# Editing a minibinder against a Georgenia Hpt domain-containing protein

The target was an Hpt domain-containing protein from Georgenia.

Target sequence: MNEGALDRSQLSGLVEQVGVQATAGMVDRFIEMVPARLSRLRLAVVTGEDLRDVSLSLGCSAQMLGAHALADAATRCRTEHGAAAERALAEVEALAGPTCHALRGARAALSGR

Starting binder sequence: MIDFDAIDFDSFDFEEFPDDIVDEMAENPGSAQRFVIAVAKSGGAEKVLEKIARAKEKGKIPRDKLFFLDDISSFLRYAKDFRRSRR

Predicted starting complex, target first:
Amino acid sequence: MNEGALDRSQLSGLVEQVGVQATAGMVDRFIEMVPARLSRLRLAVVTGEDLRDVSLSLGCSAQMLGAHALADAATRCRTEHGAAAERALAEVEALAGPTCHALRGARAALSGR
Amino acid sequence: MIDFDAIDFDSFDFEEFPDDIVDEMAENPGSAQRFVIAVAKSGGAEKVLEKIARAKEKGKIPRDKLFFLDDISSFLRYAKDFRRSRR
């Protein structure tokens, strides 16, 4: 469960390319964006409006930081229909907290104490 | 697979952001990260951010890419700052 929320090797790869400070900032920005993106995704699943854009936004952001399970669930919100899409949304909502928790832990490790 | 390192981002038109780049990111894990890194390495991150901001002011960002470009812009701002922190 915990190892599925965050691929730390992909996050380490980002550190190698853009440095610790930039990576930490991207993590902070993602955690800040998640509540708004969840609210928007829920509306998009219900209405059908902007669904591809919102699900891609959340999915790509999660993938960039190594959060593959969250990204996969976000993708299924736009690739599934009806009840299956709603189940995918519920999975996104269930994964968001554990994912942000794992990211906070990884970000703290980057800072070093 | 798209070679982001071969793209001239100075000539990029964000009012008509290519669907094949969006599809690449939708279908290939890690390509959004590759895109952000490629833009930052080209030295063009600030110009890309200005082009996106200008297109947003004009109301010209394609409706199906609004949130996506918002998120990409946010990450590009941090990636462009990498050069300054290396000093």
């Amino acid at each position: 469960m915990n190892e599925g929320a965050l691929d730390r090797s992909q996050l380490s790869g980002l550190v190698e390319q853009v440095g610790v400070q930039a990576t930490a900032g991207m993590v902070d920005r993602f955690i800040e964006m998640v509540p708004a993106r969840l609210s928007r995704l829920r509306l998009a699943v219900v209405t059908g409006e902007d669904l591809r854009d919102v699900s891609l936004s959340l999915g790509c952001s999660a993938q960039m930081l190594g959060a593959h399970a969250l990204a996969d669930a976000a993708t299924r919100c736009r690739t599934e229909h009806g009840a299956a899409a709603e189940r995918a949304l519920a999975e996104v909502e269930a994964l968001a907290g554990p994912t942000c928790h794992a990211l906070r832990g990884a970000r703290a490790a980057l800072s070093g104490r | 697979m798209i070679d982001f390192d071969a793209i001239d981002f100075d000539s990029f038109d964000f009012e008509e952001f290519p669907d094949d780049i969006v599809d690449e990111m939708a279908e290939n894990p890690g390509s959004a990260q590759r895109f952000v890194i490629a833009v930052a390495k080209s030295g063009g991150a600030e110009k890309v951010l200005e082009k996106i901001a200008r297109a947003k002011e004009k109301g010209k960002i394609p409706r199906d890419k609004l949130f996506f470009l918002d998120d990409i812009s946010s990450f590009l701002r941090y990636a462009k700052d990498f050069r300054r922190s290396r000093r």

All structures and binding outcomes described here were predicted computationally, and none was measured.

Candidate 1. The edit L66N changed a leucine in the binder's fourth helix, whose backbone hydrogen-bonded to target D53. Following this edit, the binder was predicted to bind about as tightly as the starting design, which remained the template, the best design so far. Asparagine made the same bond, and a contact through the backbone probably depended little on the side chain.

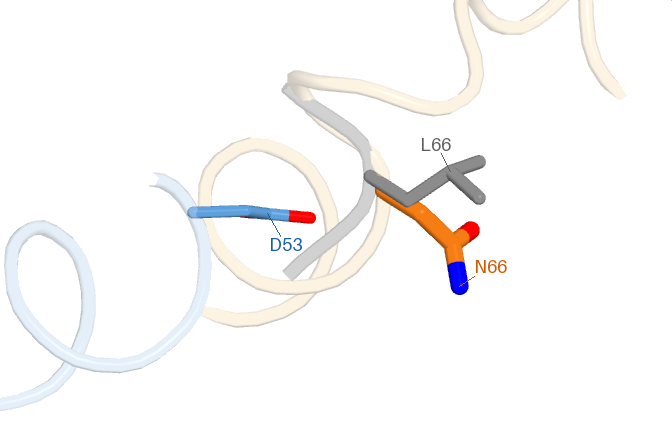
L66N beside target D53, with the old side chain in gray, the new one in orange and the target's residues in blue. Dashes in these pictures mark polar contacts in a single prediction; some don't hold up in repeat predictions, and the text doesn't count them.

Candidate 2. F12M+K65F altered two binder loop residues: F12 had no steady contact with the target, and K65 only grazed target D53. In the prediction, the pair appeared to be neutral. M12 likewise found no lasting partner and F65 still just brushed D53, suggesting that both positions were peripheral to the interface.

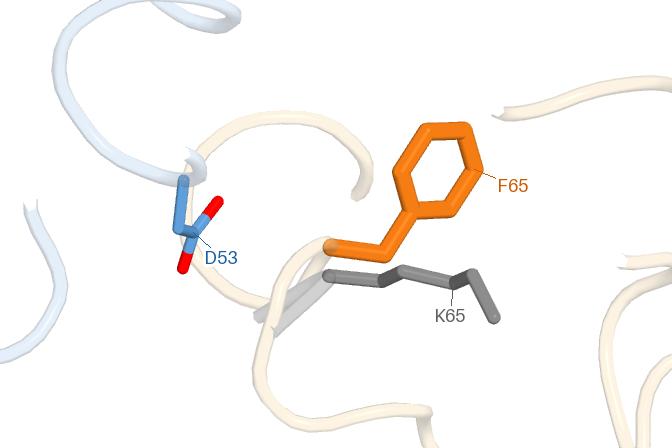
K65F shown with target D53.

Candidate 3. F68L replaced a fourth-helix phenylalanine that lay against target L56 and C60 and hydrogen-bonded through its backbone to target D53. With F68L applied, predicted binding was enhanced, and this became the template. Leucine kept those contacts, while binder P29 reached target Q63 and binder D70 formed a salt bridge with target R37. A smaller, still hydrophobic side chain may have let the binder settle more comfortably against the target helix.

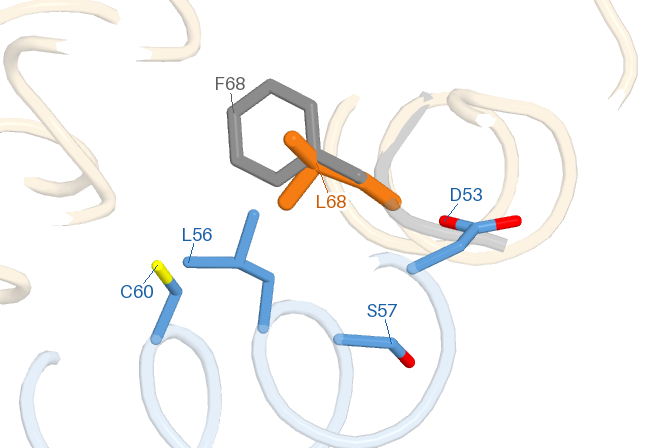
F68L among target D53, L56, S57 and C60.

Candidate 4. Farther along the fourth helix, Y78V exchanged a tyrosine that rested on target A22, G25 and M26. Per the model, the edit probably did not alter affinity, and it was not kept. Valine reached the same residues, so this patch seemed not to require an aromatic ring. Elsewhere, binder R63 and D70 lost their salt bridges, while binder K41 gained a hydrogen bond to target Q17.

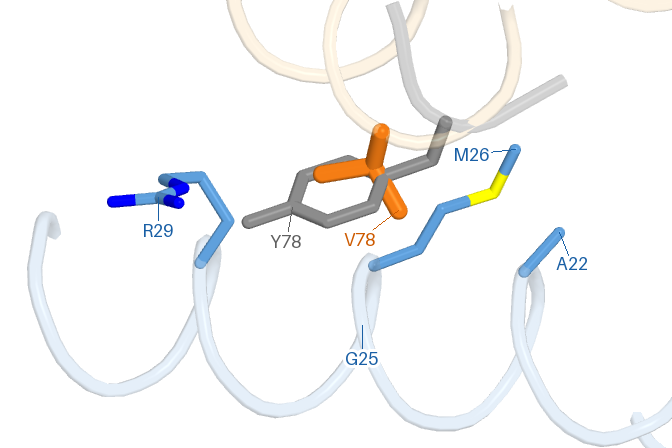
Y78V facing target A22, G25, M26 and R29.

Candidate 5. R63K swapped one positive residue for another in a binder loop, where arginine formed salt bridges with target E49 and D50. Following the swap, the binder was expected to hold the target as tightly as the template, which stayed unchanged. Lysine lost the bridges and only skimmed target D50 and D53. Those charge pairs probably contributed little, as is common where water competes for charged groups.

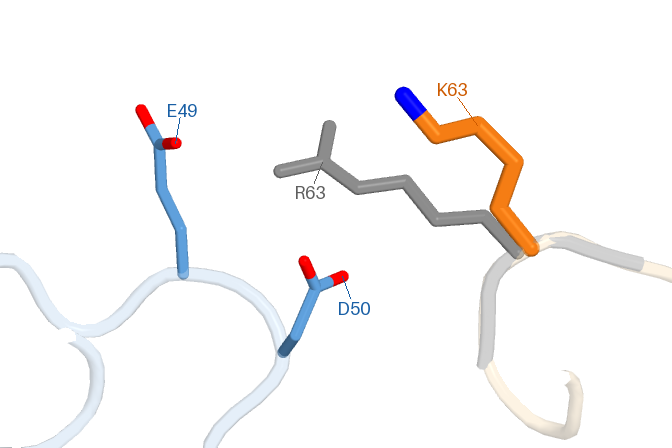
R63K near target E49 and D50.

Candidate 6. Y78V+R83W combined two fourth-helix edits. Y78 touched target A22, G25 and M26, whereas R83 had no consistent partner on the target. The combination appeared to leave computed binding about the same and was set aside. V78 retained A22 and G25, and W83 made only glancing contact with target Q17 and V18, perhaps too little to bury its large ring usefully.

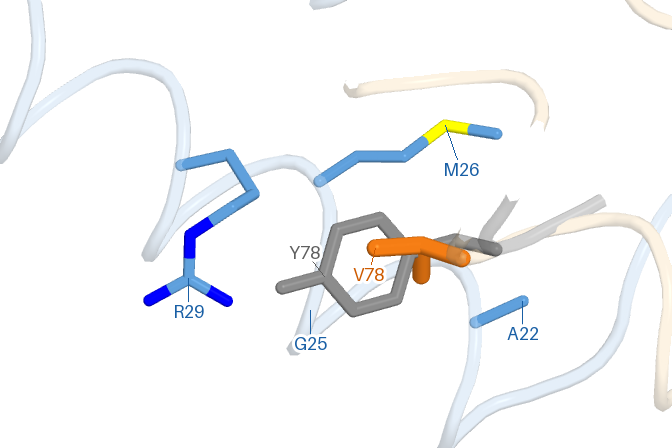
The Y78V edit of this pair, with target A22, G25, M26 and R29.

Candidate 7. In the binder's second helix, Q33A shortened a glutamine that leaned on target L14 and M64 and hydrogen-bonded to the M64 backbone. With this edit applied, modelled binding was maintained, and the template kept its glutamine. Alanine still touched M64 but gave up L14 and the hydrogen bond, which implied that glutamine's reach and polar tip were dispensable.

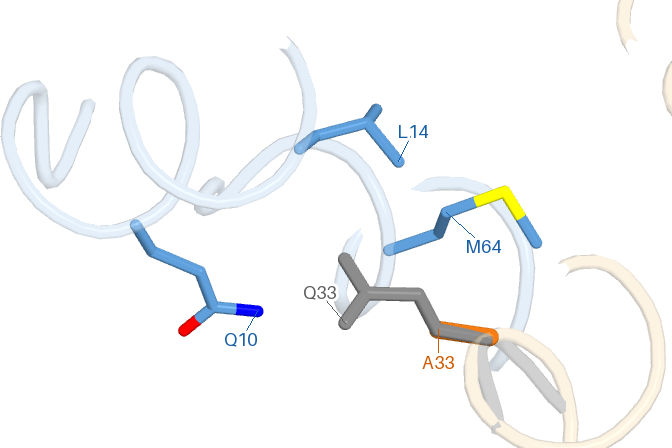
Q33A alongside target Q10, L14 and M64.

Candidate 8. L68A trimmed the binder leucine that sat against target L56 and C60, its backbone bonded to target D53. Per the model, this probably lowered affinity, so leucine stayed. Alanine held on to D53 and L56 but no longer reached C60. Binder A32 also lost C60, and binder K65 came near the like-charged target R52. Together with F68L, the result suggested a hydrophobic spot that leucine fitted better than either a bulky ring or a lone methyl group.

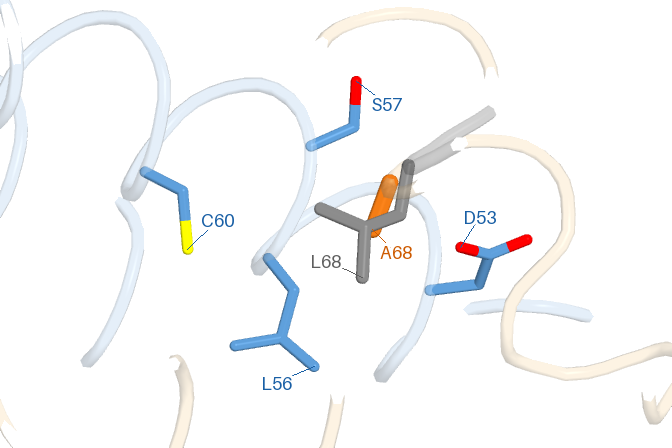
L68A among target D53, L56, S57 and C60.

Candidate 9. F75Y added a hydroxyl to a fourth-helix ring nestled against target M26, S61 and M64. Following this edit, the binder was predicted to bind as tightly as the template, and the edit was not adopted. Tyrosine preserved those contacts, reached target M33 and hydrogen-bonded to S61. The new bond may only have repaid the cost of taking the hydroxyl out of water.

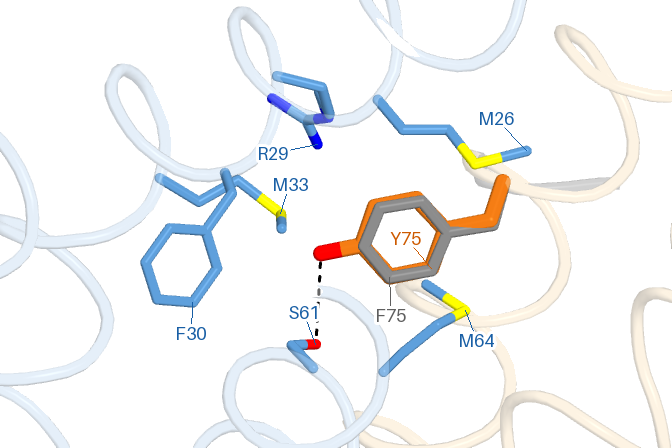
F75Y with target M26, R29, F30, M33, S61 and M64.

Candidate 10. D23Y+P29F introduced two aromatic residues. In the template, first-helix D23 formed a salt bridge with target R52, and second-helix P29 touched target C60 and Q63. In the prediction, the pair appeared to compromise binding, and it was dropped. F29 spread over target L56, G59, C60 and Q63, but Y23 had no stable contact, and binder A32 separated from C60. The lost bridge or crowding by the new ring could have been responsible; neither edit was tried alone.

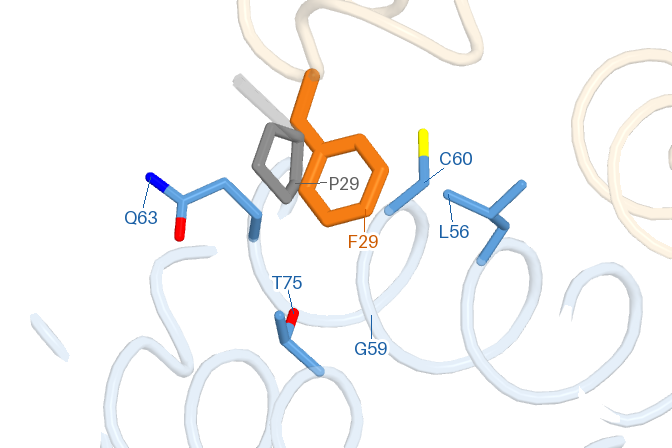
P29F beside target L56, G59, C60, Q63 and T75.

Candidate 11. D64Y replaced a binder loop aspartate that lay at the very edge of contact with target D53. With D64Y applied, predicted binding was reduced, and the template stood. Tyrosine's contact with D53 was just as faint, so the contacts did not explain the result. An effect on the loop's preferred shape was one possibility.

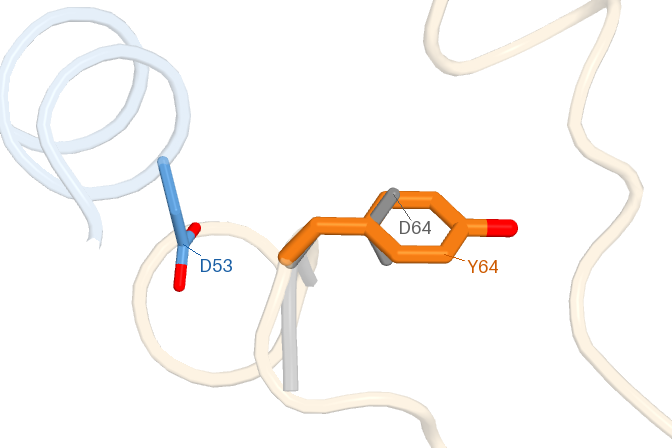
D64Y next to target D53.

Candidate 12. D71K+F75Y paired a charge reversal with the tyrosine edit, both in the fourth helix. D71 formed salt bridges with target R29 and R37, hydrogen-bonded to target S57 and S61, and touched target M33; F75 met target M26, S61 and M64. Per the model, the pair probably lowered affinity by a large margin, and it was discarded. K71 merely rested against S61, whereas Y75 kept its neighbors and bonded to the S61 backbone. Since F75Y alone had been neutral, D71K was the likely cause: it erased a polar network and put a positive charge where the target offered arginines.

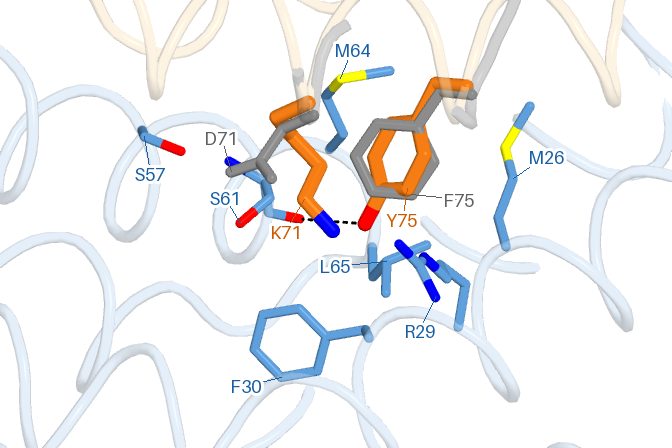
D71K+F75Y with target M26, R29, F30, S57, S61, M64 and L65.

Candidate 13. F75N put a small polar residue in place of the binder ring that contacted target M26, S61 and M64. Following this edit, the binder was expected to bind about as well as the template, which retained F75. Asparagine lost S61 but still touched M26 and M64. That contact was apparently sufficient, even though methionines usually favor hydrophobic partners.

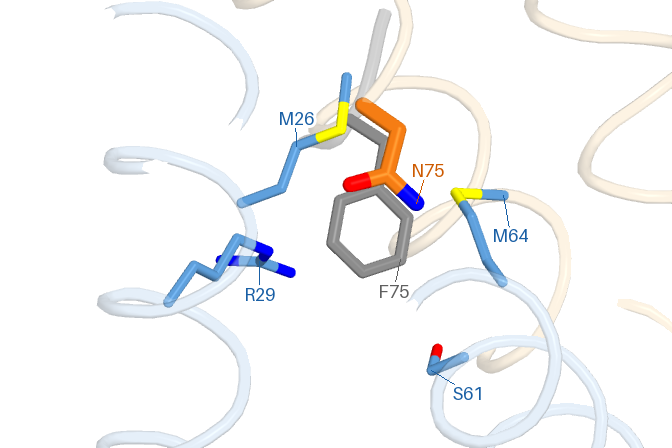
F75N facing target M26, R29, S61 and M64.

Candidate 14. R63K+F75Y changed both the loop arginine that paired with target E49 and D50 and the phenylalanine beside target M26, S61 and M64. The computed effect appeared to be neutral, and neither edit was carried forward. K63 again lost the salt bridges, while Y75 added target R29 and M33 and a hydrogen bond to S61. Each edit had been neutral alone, so tolerance at both positions was a simpler reading than a gain cancelling a loss.

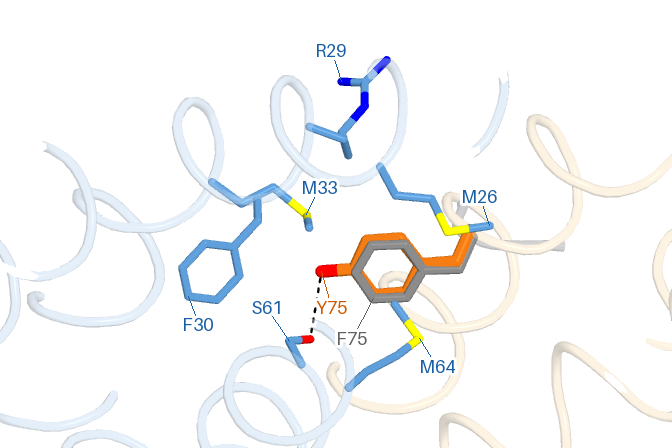
The F75Y edit of this pair, with target M26, R29, F30, M33, S61 and M64.

Candidate 15. In the binder's first helix, M25Y replaced a methionine that lightly brushed target L56 and C60. With this edit applied, modelled binding was weakened, so methionine remained. Tyrosine made fuller contact with C60, and binder K41 gained a hydrogen bond to target Q17. These gains did not account for the decline, though a rigid ring may have been harder to accommodate than a flexible chain.

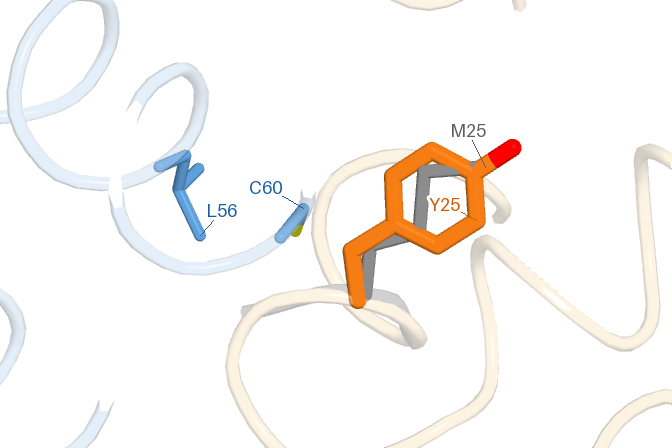
M25Y near target L56 and C60.

Candidate 16. A26E placed an acid in the first helix, where alanine touched target L56 and hydrogen-bonded through its backbone to target R78. Per the model, affinity probably did not change, and the template stayed as it was. Glutamate kept L56 and formed salt bridges with target R52 and R78, but the backbone bond disappeared. That loss, or the cost of immobilizing a long charged side chain, may have offset the bridges.

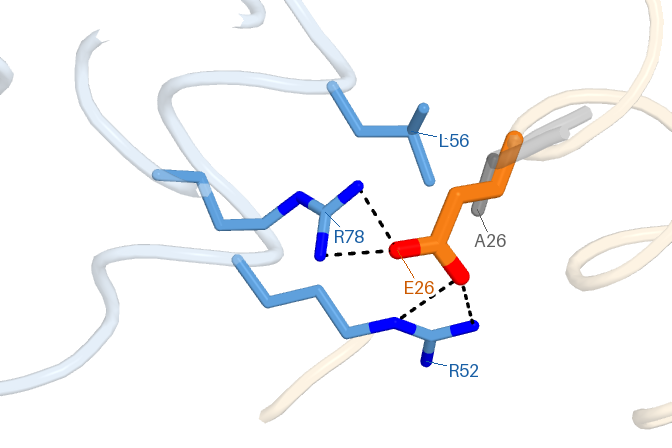
A26E with target R52, L56 and R78.

Candidate 17. P29L+F67L introduced two leucines. Second-helix P29 touched target C60 and Q63, while fourth-helix F67 lay against target R37, R40, D53 and V54, its backbone bonded to D53. Following these edits, the binder was predicted to bind more tightly, and it became the template. L29 extended its contacts to target G59 and A71. L67 kept R37, V54 and the backbone bond, and binder V36 lost contact with target M64. Broader coverage at position 29 or an easier fit at 67 could have helped, but the edits were not tested separately.

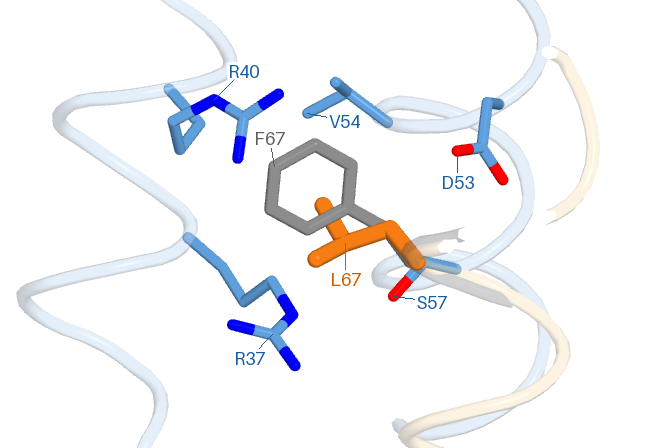
F67L among target R37, R40, D53, V54 and S57.

Candidate 18. I37V shortened a second-helix isoleucine that rested against target Q17. With I37V applied, predicted binding was maintained, and the template kept isoleucine. Valine still met Q17, and binder Q33 gained a hydrogen bond to that same residue. Isoleucine's extra carbon probably added little there.

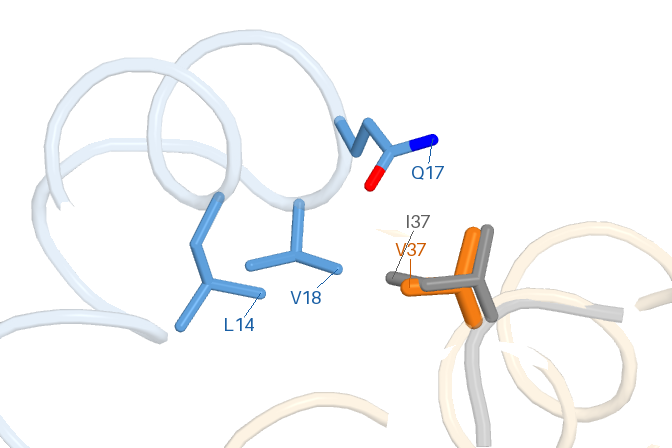
I37V beside target L14, Q17 and V18.

The best design overall was candidate 17, carrying P29L+F67L+F68L. It was predicted to bind far better than the starting design, and its interface was modelled with confidence.

Final binder sequence: MIDFDAIDFDSFDFEEFPDDIVDEMAENLGSAQRFVIAVAKSGGAEKVLEKIARAKEKGKIPRDKLLLLDDISSFLRYAKDFRRSRR

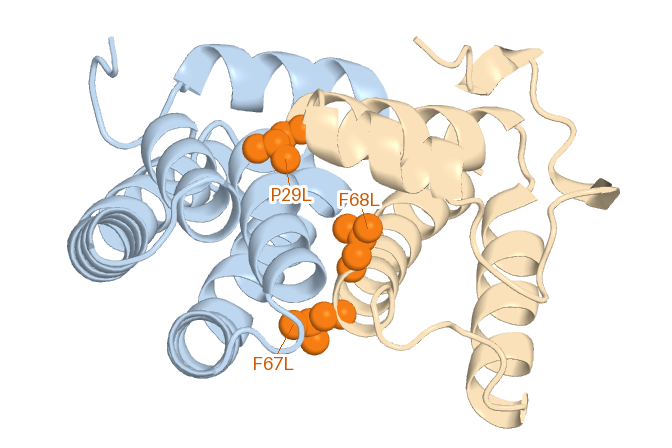
The whole final complex, with the target in pale blue, the binder in pale orange and the side chains changed by P29L+F67L+F68L as orange spheres.

For this target, the predictions favored a binder anchored by its fourth helix. The backbones of binder residues 66 to 68 hydrogen-bonded to target D53, and an aspartate at binder position 71 engaged target R37, S57 and S61. Against target L56 and C60, position 68 did best with a medium-sized hydrophobic side chain, leucine outperforming both phenylalanine and alanine. Leucines at binder positions 29 and 67 were favored as a pair, the first covering target G59, C60, Q63 and A71 and the second meeting target R37 and V54.

Other binder positions at the interface were more forgiving. Position 75 accepted tyrosine or asparagine, 78 and 37 accepted valine, 33 accepted alanine and 66 accepted asparagine. New salt bridges from position 26 and a new hydrogen bond from 75 brought no predicted gain.

The predictions argued most strongly against a positive charge at binder position 71. They also disfavored alanine at 68, tyrosine at 25 or 64, and the combination D23Y+P29F. What they favored was an acid facing target R37, intact backbone bonds to target D53, and moderately sized aliphatic side chains around target C60.